Target: Bleomycin resistance protein, from Bacteria (the sequence may be one domain of it): MPLSEQRVIPALRITDYERSKAYYLDTLGFAVAWEHQFEANFPVFMSVVREGMQIYLTQHSGDCQAGSLVHFVIHDVDAWHKEFRDRGAKVTEAPNDDLGFRNMTITDPDGNQLRLMEPSSKED
Starting nanobody, numbered straight along the chain: QVQLVESGGGLVQAGGSLRLSCAASGSTFGIGYMGWYRQAPGKQRELVATIFSGGGTYYADSVKGRFTISRDNAKNTVYLQMNSLKPEDTAVYYCRHDVFDYRGPYIYWGQGTQVTVSS

Structure prediction before any mutation:
């Protein structure tokens, strides 16, 4: 595998498939890339993507624990904030400037934190 | 491509034991789940046991306490230890391996190995 194909995909623990799917899709604007369930009534593992940023959401208790933190480097944190507020997201830290970044924090229904950050603008 | 090769099936008397092996060849990376299914003549394929990448296991009620699934990650092999075999365990046993990458899950099946339990 070429080095240019290397990537990291973080996984977040979820406990309720329908609740989390609705939050990430309807509230946070992600789309489902794919889902996997080994059999009916087994834990679901799903991939969600927004603007090329991919994460996993897993019901499998052996994969990870809830309450994790993931950083997203995005363009225009304030525009995302407006969208999130309009859709009822749990914004636990409103946009603020810190250490050369504009940041905000969203919390999901299981207590996972999504920190969205924009590097300081330096030119045009 | 992943290929799965089952082995260890055969004819055994009721009360006996067999150990099935499923060796995966080819590139298998990322989060993977491995399991065993069986299909008796005229019946639907049923899940027997699953082992998840985090080490969790599942067993069908009909085999709990008699069958044990295990995994050797270094050999990329899953095992099914079948003890106290009964005639109703007679079936073709299939290995299943679900492999994930960023594009989605891929599901691989082996060709099957026959287990016949005579009374």
């Amino acid at each position: 595998m070429p080095l240019s194909e290397q990537r990291v995909i973080p996984a977040l623990r979820i406990t309720d498939y329908e609740r989390s799917k609705a939050y990430y899709l309807d509230t946070l604007g992600f789309a489902v890339a794919w889902e996997h369930q080994f059999e009916a009534n087994f834990p679901v593992f799903m991939s969600v993507v927004r603007e090329g940023m991919q994460i996993y959401l897993t019901q499998h208790s052996g994969d990870c624990q809830a309450g994790s933190l993931v950083h997203f480097v995005i363009h225009d944190v304030d525009a995302w904030h407006k969208e999130f507020r309009d859709r009822g997201a749990k914004v636990t830290e409103a946009p603020n400037d810190d250490l050369g970044f504009r940041n905000m924090t969203i919390t999901d229904p299981d207590g996972n934190q999504l920190r969205l950050m924009e590097p300081s603008s330096k030119e045009d | 491509q992943v290929q799965l090769v089952e082995s260890g099936g055969g004819l055994v008397q009721a009360g006996g034991s067999l150990r099935l092996s499923c060796a995966a060849s080819g590139s298998t990376f990322g989060i993977g789940y491995m399991g065993w299914y069986r299909q008796a003549p005229g019946k639907q394929r049923e899940l027997v046991a699953t082992i998840f990448s985090g080490g969790g296991t599942y067993y069908a009620d009909s085999v709990k306490g008699r069958f044990t699934i295990s995994r050797d990650n270094a050999k990329n092999t899953v095992y099914l230890q079948m003890n106290s075999l009964k005639p109703e365990d007679t079936a073709v046993y299939y290995c299943r391996h679900d492999v994930f990458d960023y594009r989605g899950p891929y599901i691989y099946w082996g060709q099957g190995t026959q287990v016949t339990v005579s009374s």

Everything below, structures and outcomes alike, was computed by a model and has not been tested in the lab.

### Mutant 1: positions 33 and 105

This mutant combined tyrosine 33 to serine in CDR1 with proline 105 to arginine in CDR3. In the starting design, Tyr33 packed against the target's Phe38 and His60, while Pro105 lay against the target's Trp34 and His36.

The pair was computed to be unfavorable, by a plain margin, so the starting design remained the parent sequence. The model gave no trustworthy placement for either new side chain. A likely reason is that both mutations gave up nonpolar surface facing target rings, though the result does not separate them.

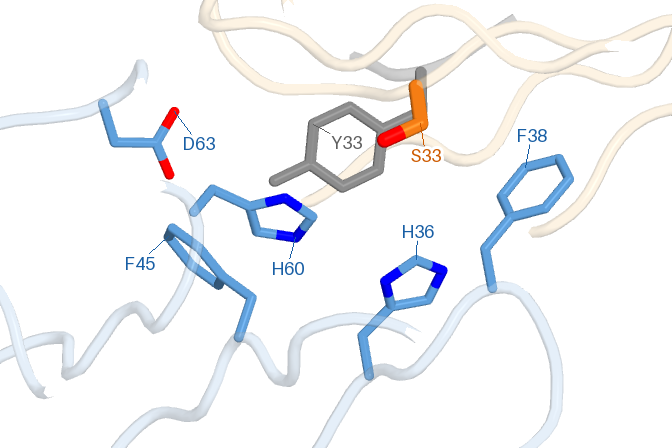
Tyrosine 33 to serine, with the old side chain in gray, the new one in orange and target residues, including Phe38 and His60, in blue. Here and below, any dashes link polar atoms that lie close in one sampled model; the text counts only contacts that most of the models share.

### Mutant 2: positions 33 and 100

Here tyrosine 33 to phenylalanine was paired with phenylalanine 100 to tyrosine. Tyr33 covered the target's Phe38 and His60; Phe100, in CDR3, packed on the target's Trp34 and His36.

Together they were computed to be neutral, and the parent sequence stayed unchanged. Phe33 kept both of the old contacts and added His36, and Tyr100 held on to Trp34 and His36. Elsewhere, the binder's Tyr37 lost its packing on Glu39. Both swaps kept an aromatic ring, which probably explains why so little changed.

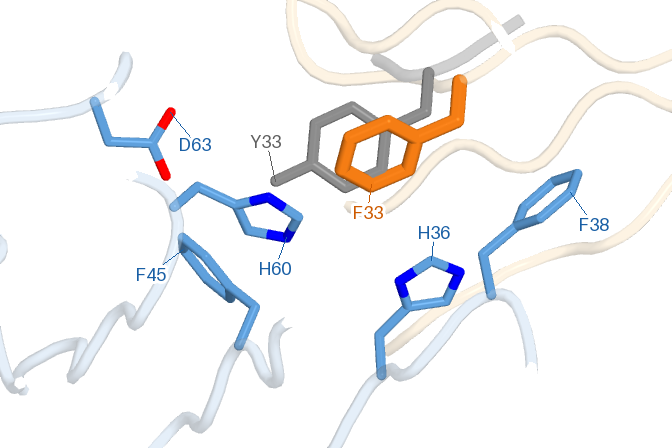
Tyrosine 33 to phenylalanine, near the target's His36, Phe38 and His60.

### Mutant 3: positions 102 and 104

Two CDR3 mutations came next: tyrosine 102 to phenylalanine and glycine 104 to tyrosine. Tyr102 packed on the target's Arg7, and its backbone hydrogen-bonded to Trp34 and Gln54. Gly104 made only marginal contact with Trp34.

This mutant was computed to be unfavorable, again plainly, and was not carried forward. Its pose was too uncertain to read new contacts from. The larger chemical change was at 104, where a bulky ring replaced a residue with no side chain; that may have crowded the loop, but the pair was never split.

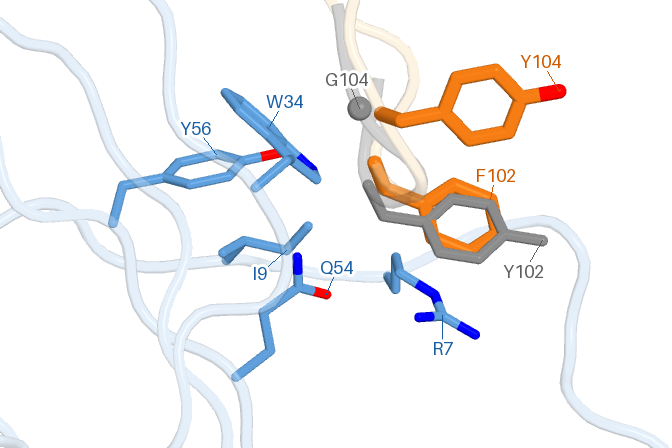
Tyrosine 102 to phenylalanine and glycine 104 to tyrosine, with the target's Arg7, Trp34 and Gln54 among the residues drawn.

### Mutant 4: positions 33, 104 and 105

Three mutations were made together: tyrosine 33 to isoleucine, glycine 104 to valine and proline 105 to methionine. The parent contacts were Tyr33 on Phe38 and His60, Gly104 grazing Trp34, and Pro105 on Trp34 and His36.

The computed effect was neutral, so the parent sequence was kept. Ile33 still packed on Phe38 but no longer on His60. Met105 kept His36 and lost Trp34, and Val104 had no lasting contact with the target. The side chains at 33 and 105 were still nonpolar, which may be why the smaller contact set cost little.

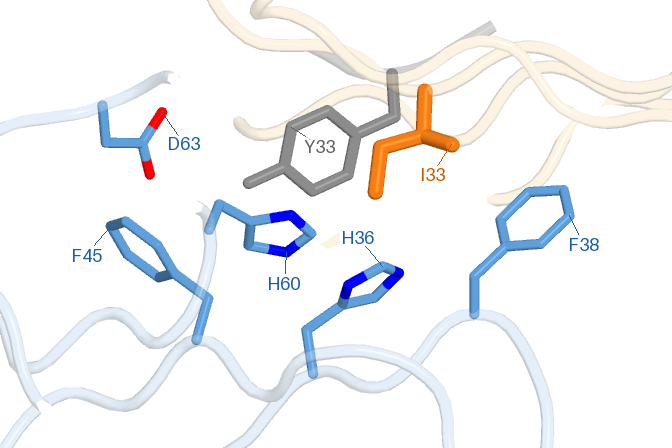
Tyrosine 33 to isoleucine, beside the target's Phe38 and His60.

### Mutant 5: positions 98, 100 and 101

This CDR3 mutant carried aspartate 98 to threonine, phenylalanine 100 to tryptophan and aspartate 101 to glycine. Asp98 hydrogen-bonded to the target's His36 and packed on His36 and Phe38. Phe100 sat on Trp34 and His36, and Asp101 was only just within reach of Trp34 and Tyr56.

It was computed to be strongly unfavorable and was dropped. No reliable pose came back. Losing the negative charge at 98, next to His36, is a plausible contributor, but three mutations changed at once.

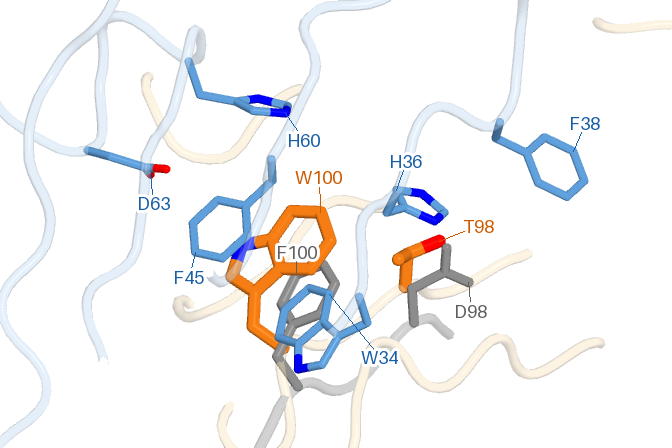
Aspartate 98 to threonine and phenylalanine 100 to tryptophan, with the target's Trp34, His36 and Phe38.

### Mutant 6: positions 96 and 102

Arginine 96 to asparagine was combined with tyrosine 102 to phenylalanine. Arg96, in CDR3, did several jobs: its side chain hydrogen-bonded to the backbone of the target's Phe38, packed on that residue and formed a salt bridge with Glu39. Tyr102 packed on Arg7 and made its backbone hydrogen bonds to Trp34 and Gln54.

The mutant was computed to be unfavorable by a large margin, and the parent sequence stood. The binder's placement became unreliable. Asparagine has no charge to pair with Glu39, which probably mattered, although Phe102 was present too.

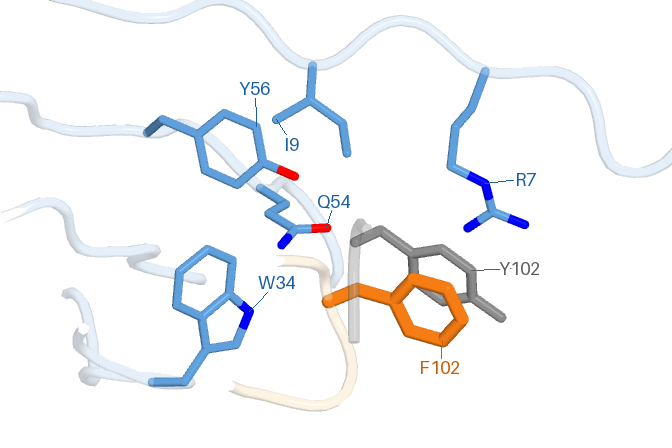
Tyrosine 102 to phenylalanine, with the mutant laid onto the earlier design's pose near the target's Arg7 and Trp34.

### Mutant 7: positions 98 and 100

Aspartate 98 to glutamate was made alongside phenylalanine 100 to isoleucine. At the interface, Asp98 hydrogen-bonded to His36 and packed on His36 and Phe38, with Phe100 on Trp34 and His36.

A large unfavorable effect was computed, and neither mutation was carried forward. The new contacts could not be assigned with confidence. Glutamate keeps the charge but is longer, so it may not have fitted where aspartate did; the isoleucine cannot be excluded as a cause.

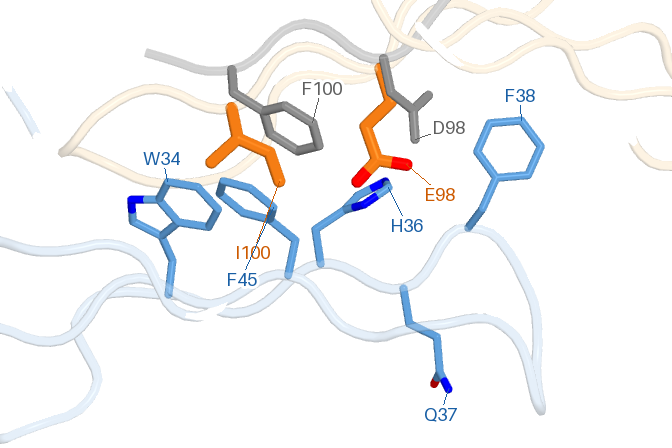
Aspartate 98 to glutamate and phenylalanine 100 to isoleucine, laid onto the earlier pose with the target's Trp34, His36 and Phe38.

### Mutant 8: positions 35 and 96

The mutations were glycine 35 to leucine in CDR1 and arginine 96 to histidine. Gly35 made slight contact with the target's Phe38. Arg96 supplied the hydrogen bond and packing at Phe38 and the salt bridge to Glu39.

This was computed to be strongly unfavorable, leaving the parent sequence as it was. The predicted pose could not be trusted. Histidine is shorter than arginine and often uncharged, while leucine adds bulk at 35; either could have contributed.

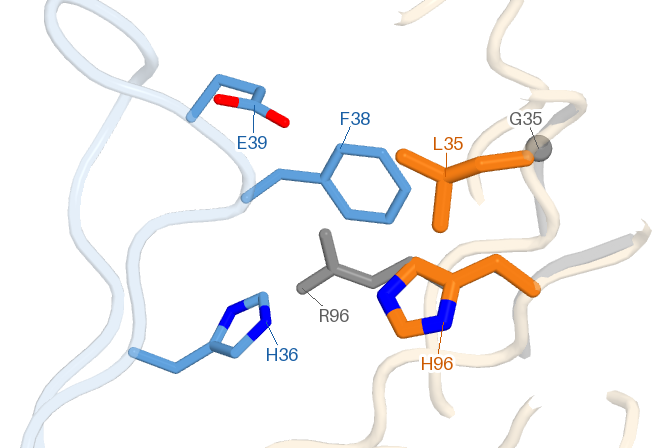
Glycine 35 to leucine and arginine 96 to histidine, laid onto the earlier pose with the target's Phe38 and Glu39.

### Mutant 9: positions 96 and 102

Position 96 was changed again, arginine to valine, now with tyrosine 102 to glutamate. The parent contacts were unchanged: Arg96 with Phe38 and Glu39, and Tyr102 with Arg7, plus backbone hydrogen bonds to Trp34 and Gln54.

Once more the mutant was computed to be unfavorable, and strongly so; it was discarded. The model found no dependable arrangement. Valine can neither hydrogen-bond through its side chain nor pair with Glu39, a likely but not isolated cause.

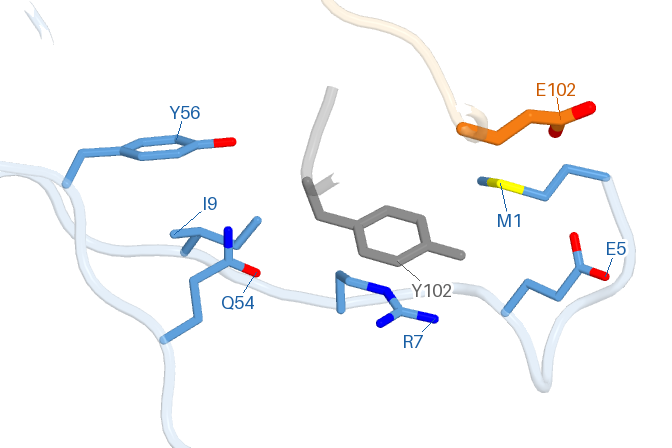
Tyrosine 102 to glutamate, laid onto the earlier pose near the target's Arg7 and Ile9.

### Mutant 10: positions 34 and 100

Methionine 34 to tryptophan, in CDR1, was joined to phenylalanine 100 to isoleucine. Met34 had no lasting contact with the target, whereas Phe100 packed on the target's Trp34 and His36.

The pair was computed to be favorable, by a plain margin, and became the new parent sequence. Ile100 kept both of Phe100's contacts, the binder's new Trp34 grazed Phe38, and the binder's Leu47 gained packing on Glu39. Isoleucine is still nonpolar, which fits the retained contacts, but these do not show which mutation brought the gain.

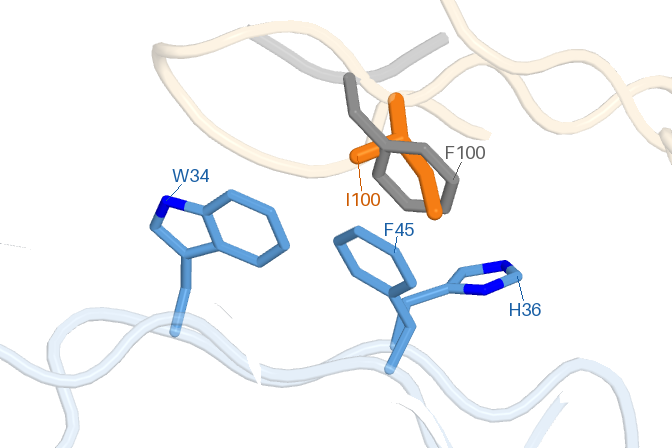
Phenylalanine 100 to isoleucine, against the target's Trp34 and His36.

### Mutant 11: positions 35 and 96

On the new parent, glycine 35 to threonine was tested with arginine 96 to glutamine. Gly35 still only grazed Phe38, and Arg96 still held Phe38 and Glu39.

The outcome was computed to be unfavorable by a wide margin, and the parent sequence was retained. Confidence in the pose was lost. Glutamine is polar but uncharged, so the salt bridge to Glu39 could not form; the added side chain at 35 may also have hurt.

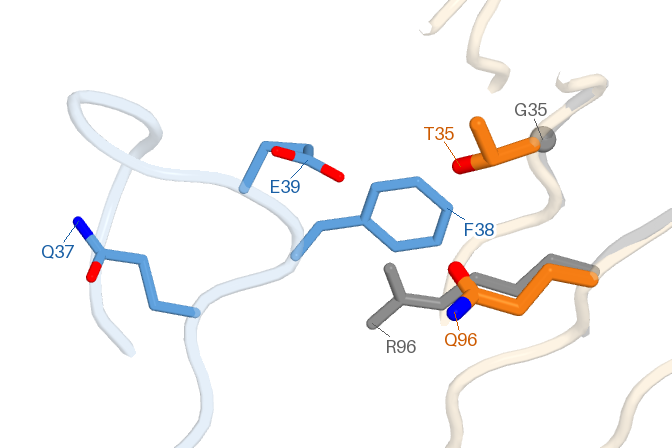
Glycine 35 to threonine and arginine 96 to glutamine, laid onto the earlier pose with the target's Phe38 and Glu39.

### Mutant 12: positions 35 and 98

Glycine 35 to leucine returned, this time with aspartate 98 to glycine. Gly35 lay at the edge of Phe38, and Asp98 hydrogen-bonded to His36 while packing on His36 and Phe38.

Computed to be strongly unfavorable, this mutant was not kept. Its contacts could not be resolved. Glycine removes the whole acidic side chain facing His36, a probable loss, though Leu35 confounds the reading.

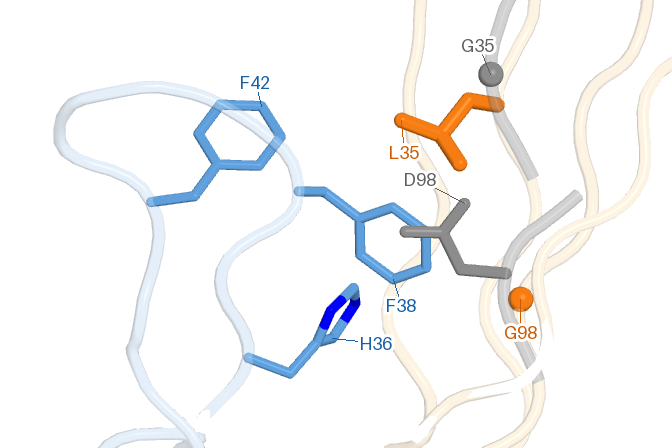
Glycine 35 to leucine and aspartate 98 to glycine, with the target's His36 and Phe38.

### Mutant 13: positions 52, 96 and 102

This mutant joined phenylalanine 52 to asparagine in CDR2, arginine 96 to lysine and tyrosine 102 to leucine. Phe52 packed on the target's Phe42 and His60. Arg96 made its usual contacts with Phe38 and Glu39, and in this parent Tyr102 packed on Met1.

It was computed to be unfavorable, plainly rather than severely, and the parent sequence was unchanged. Lys96 kept the hydrogen bond and packing at Phe38 but not the salt bridge. Asn52 lost its target contacts, while Leu102 made only light ones. The small, polar asparagine was probably a poor substitute for a ring beside Phe42, but the three effects were not separated.

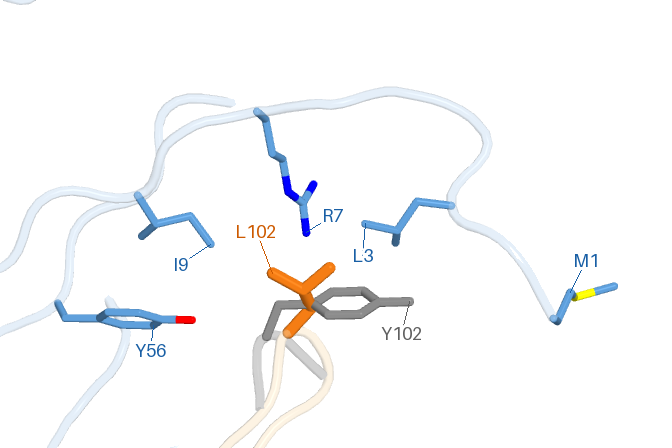
Tyrosine 102 to leucine, near the target's Met1, Arg7 and Ile9.

### Mutant 14: positions 54 and 102

Glycine 54 to arginine, in CDR2, was combined with tyrosine 102 to leucine. Gly54 had no steady target contact; Tyr102 packed on Met1.

This was computed to be favorable, a plain improvement, and both mutations entered the parent sequence. Arg54 packed on the target's Gly62 and Asp63, and the backbone of Leu102 hydrogen-bonded to Trp34. The binder's Ile31 lost its packing on Phe45. A positive charge near Asp63 offers a reasonable explanation, without ruling out a share for Leu102.

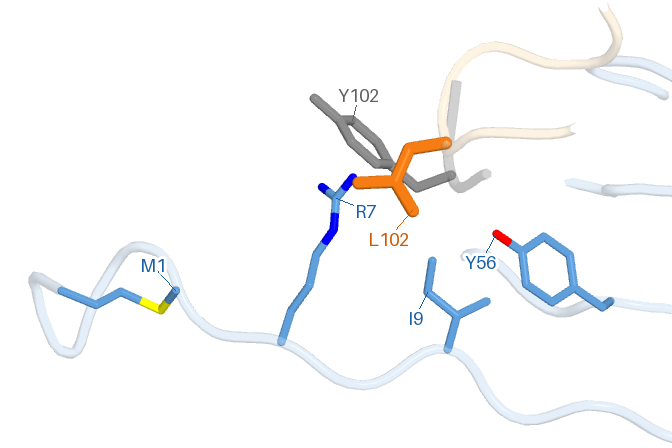
Tyrosine 102 to leucine in this mutant, with the target's Met1, Arg7 and Ile9.

### Mutant 15: positions 35, 54 and 100

The three mutations were glycine 35 to arginine, arginine 54 to histidine and isoleucine 100 to valine. Gly35 grazed Phe38, Arg54 packed on Gly62 and Asp63, and Ile100 covered Trp34 and His36.

The combination was computed to be strongly unfavorable, so the parent sequence held. No credible pose emerged. Valine is a mild change from isoleucine; the large, charged arginine at 35 is the more drastic one and a plausible suspect, but not a proven one.

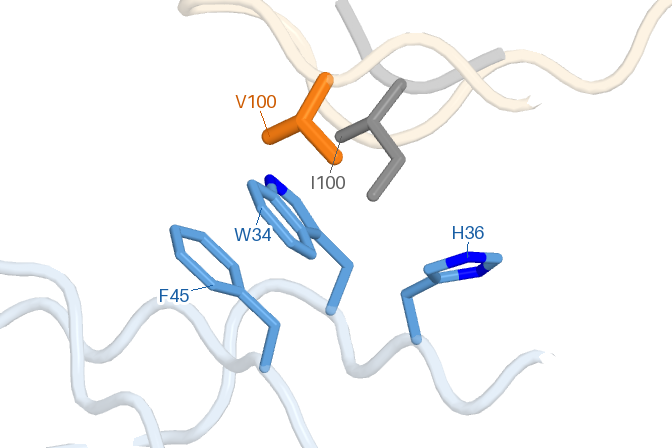
Isoleucine 100 to valine, beside the target's Trp34 and His36.

### Mutant 16: positions 30, 55 and 103

Glycine 30 to serine, glycine 55 to serine and arginine 103 to aspartate were introduced together. Neither glycine had a steady target contact, and Arg103 only brushed Trp34.

The set was computed to be favorable, by a plain margin, and was carried forward. Ser55 hydrogen-bonded to the target's His60, Arg54 gained a backbone-to-backbone hydrogen bond with Gly62, and Phe52 added packing on Phe38. Ser30 still touched nothing steadily, and Asp103 touched Trp34 no more than arginine had. The hydroxyl at 55 is a likely contributor, since glycine has no side chain to offer.

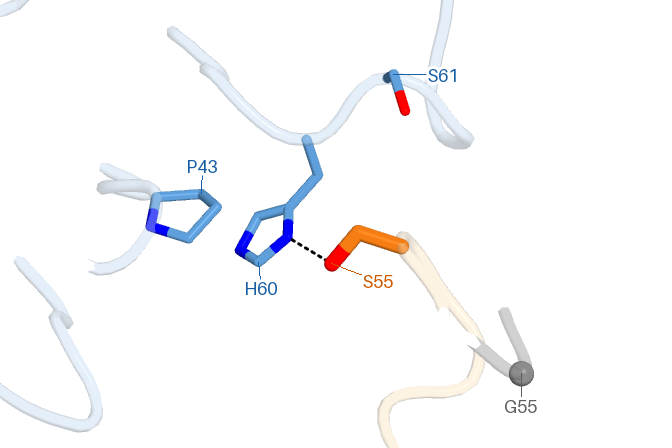
Glycine 55 to serine, with the old binder laid onto the new pose near the target's His60.

### The overall best

The last mutant was the best overall, computed to be far more favorable than the starting design, with moderate confidence in its predicted interface.

Final sequence: QVQLVESGGGLVQAGGSLRLSCAASGSTFSIGYWGWYRQAPGKQRELVATIFSRSGTYYADSVKGRFTISRDNAKNTVYLQMNSLKPEDTAVYYCRHDVIDLDGPYIYWGQGTQVTVSS

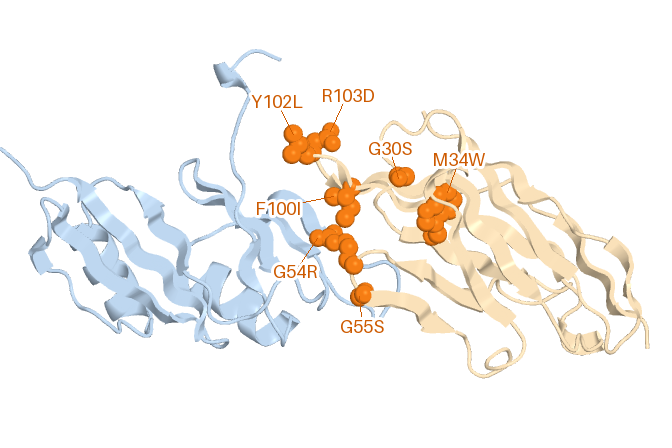
The whole final complex, with the target in pale blue, the binder in pale orange and the side chains that differ from the start as orange spheres.

### What this target wants from a binder

The predictions favored a nonpolar, largely aromatic surface over the target's Trp34, His36, Phe38, Phe42 and His60, with charged groups placed at particular points.

Arg96 looked central. Asparagine, histidine, valine and glutamine all came with large losses; lysine came with a smaller one and kept part of the contact. Every test included other mutations, but keeping arginine was the safest reading. Asp98, facing His36, told a similar story: threonine, glutamate and glycine all appeared in strongly unfavorable mutants, so a short acidic side chain was favored there.

Position 33 suited a ring or another bulky nonpolar residue, and serine was a risk. Position 100 accepted phenylalanine, tyrosine or isoleucine in some contexts; tryptophan and valine appeared only in failed combinations. Proline 105 was worth keeping: methionine was tolerated, while arginine accompanied a loss. At 52, phenylalanine was preferable to asparagine.

In CDR2, Arg54 near Asp63 and Ser55 near His60 were promising additions. Leucine 102 was acceptable in a good background, where its contact with Trp34 came from the backbone.

The main thing to avoid was a side chain at Gly35: leucine, threonine and arginine all appeared in strongly unfavorable mutants, though never alone. Bulk at Gly104 also called for caution, since tyrosine accompanied a loss while valine was tolerated.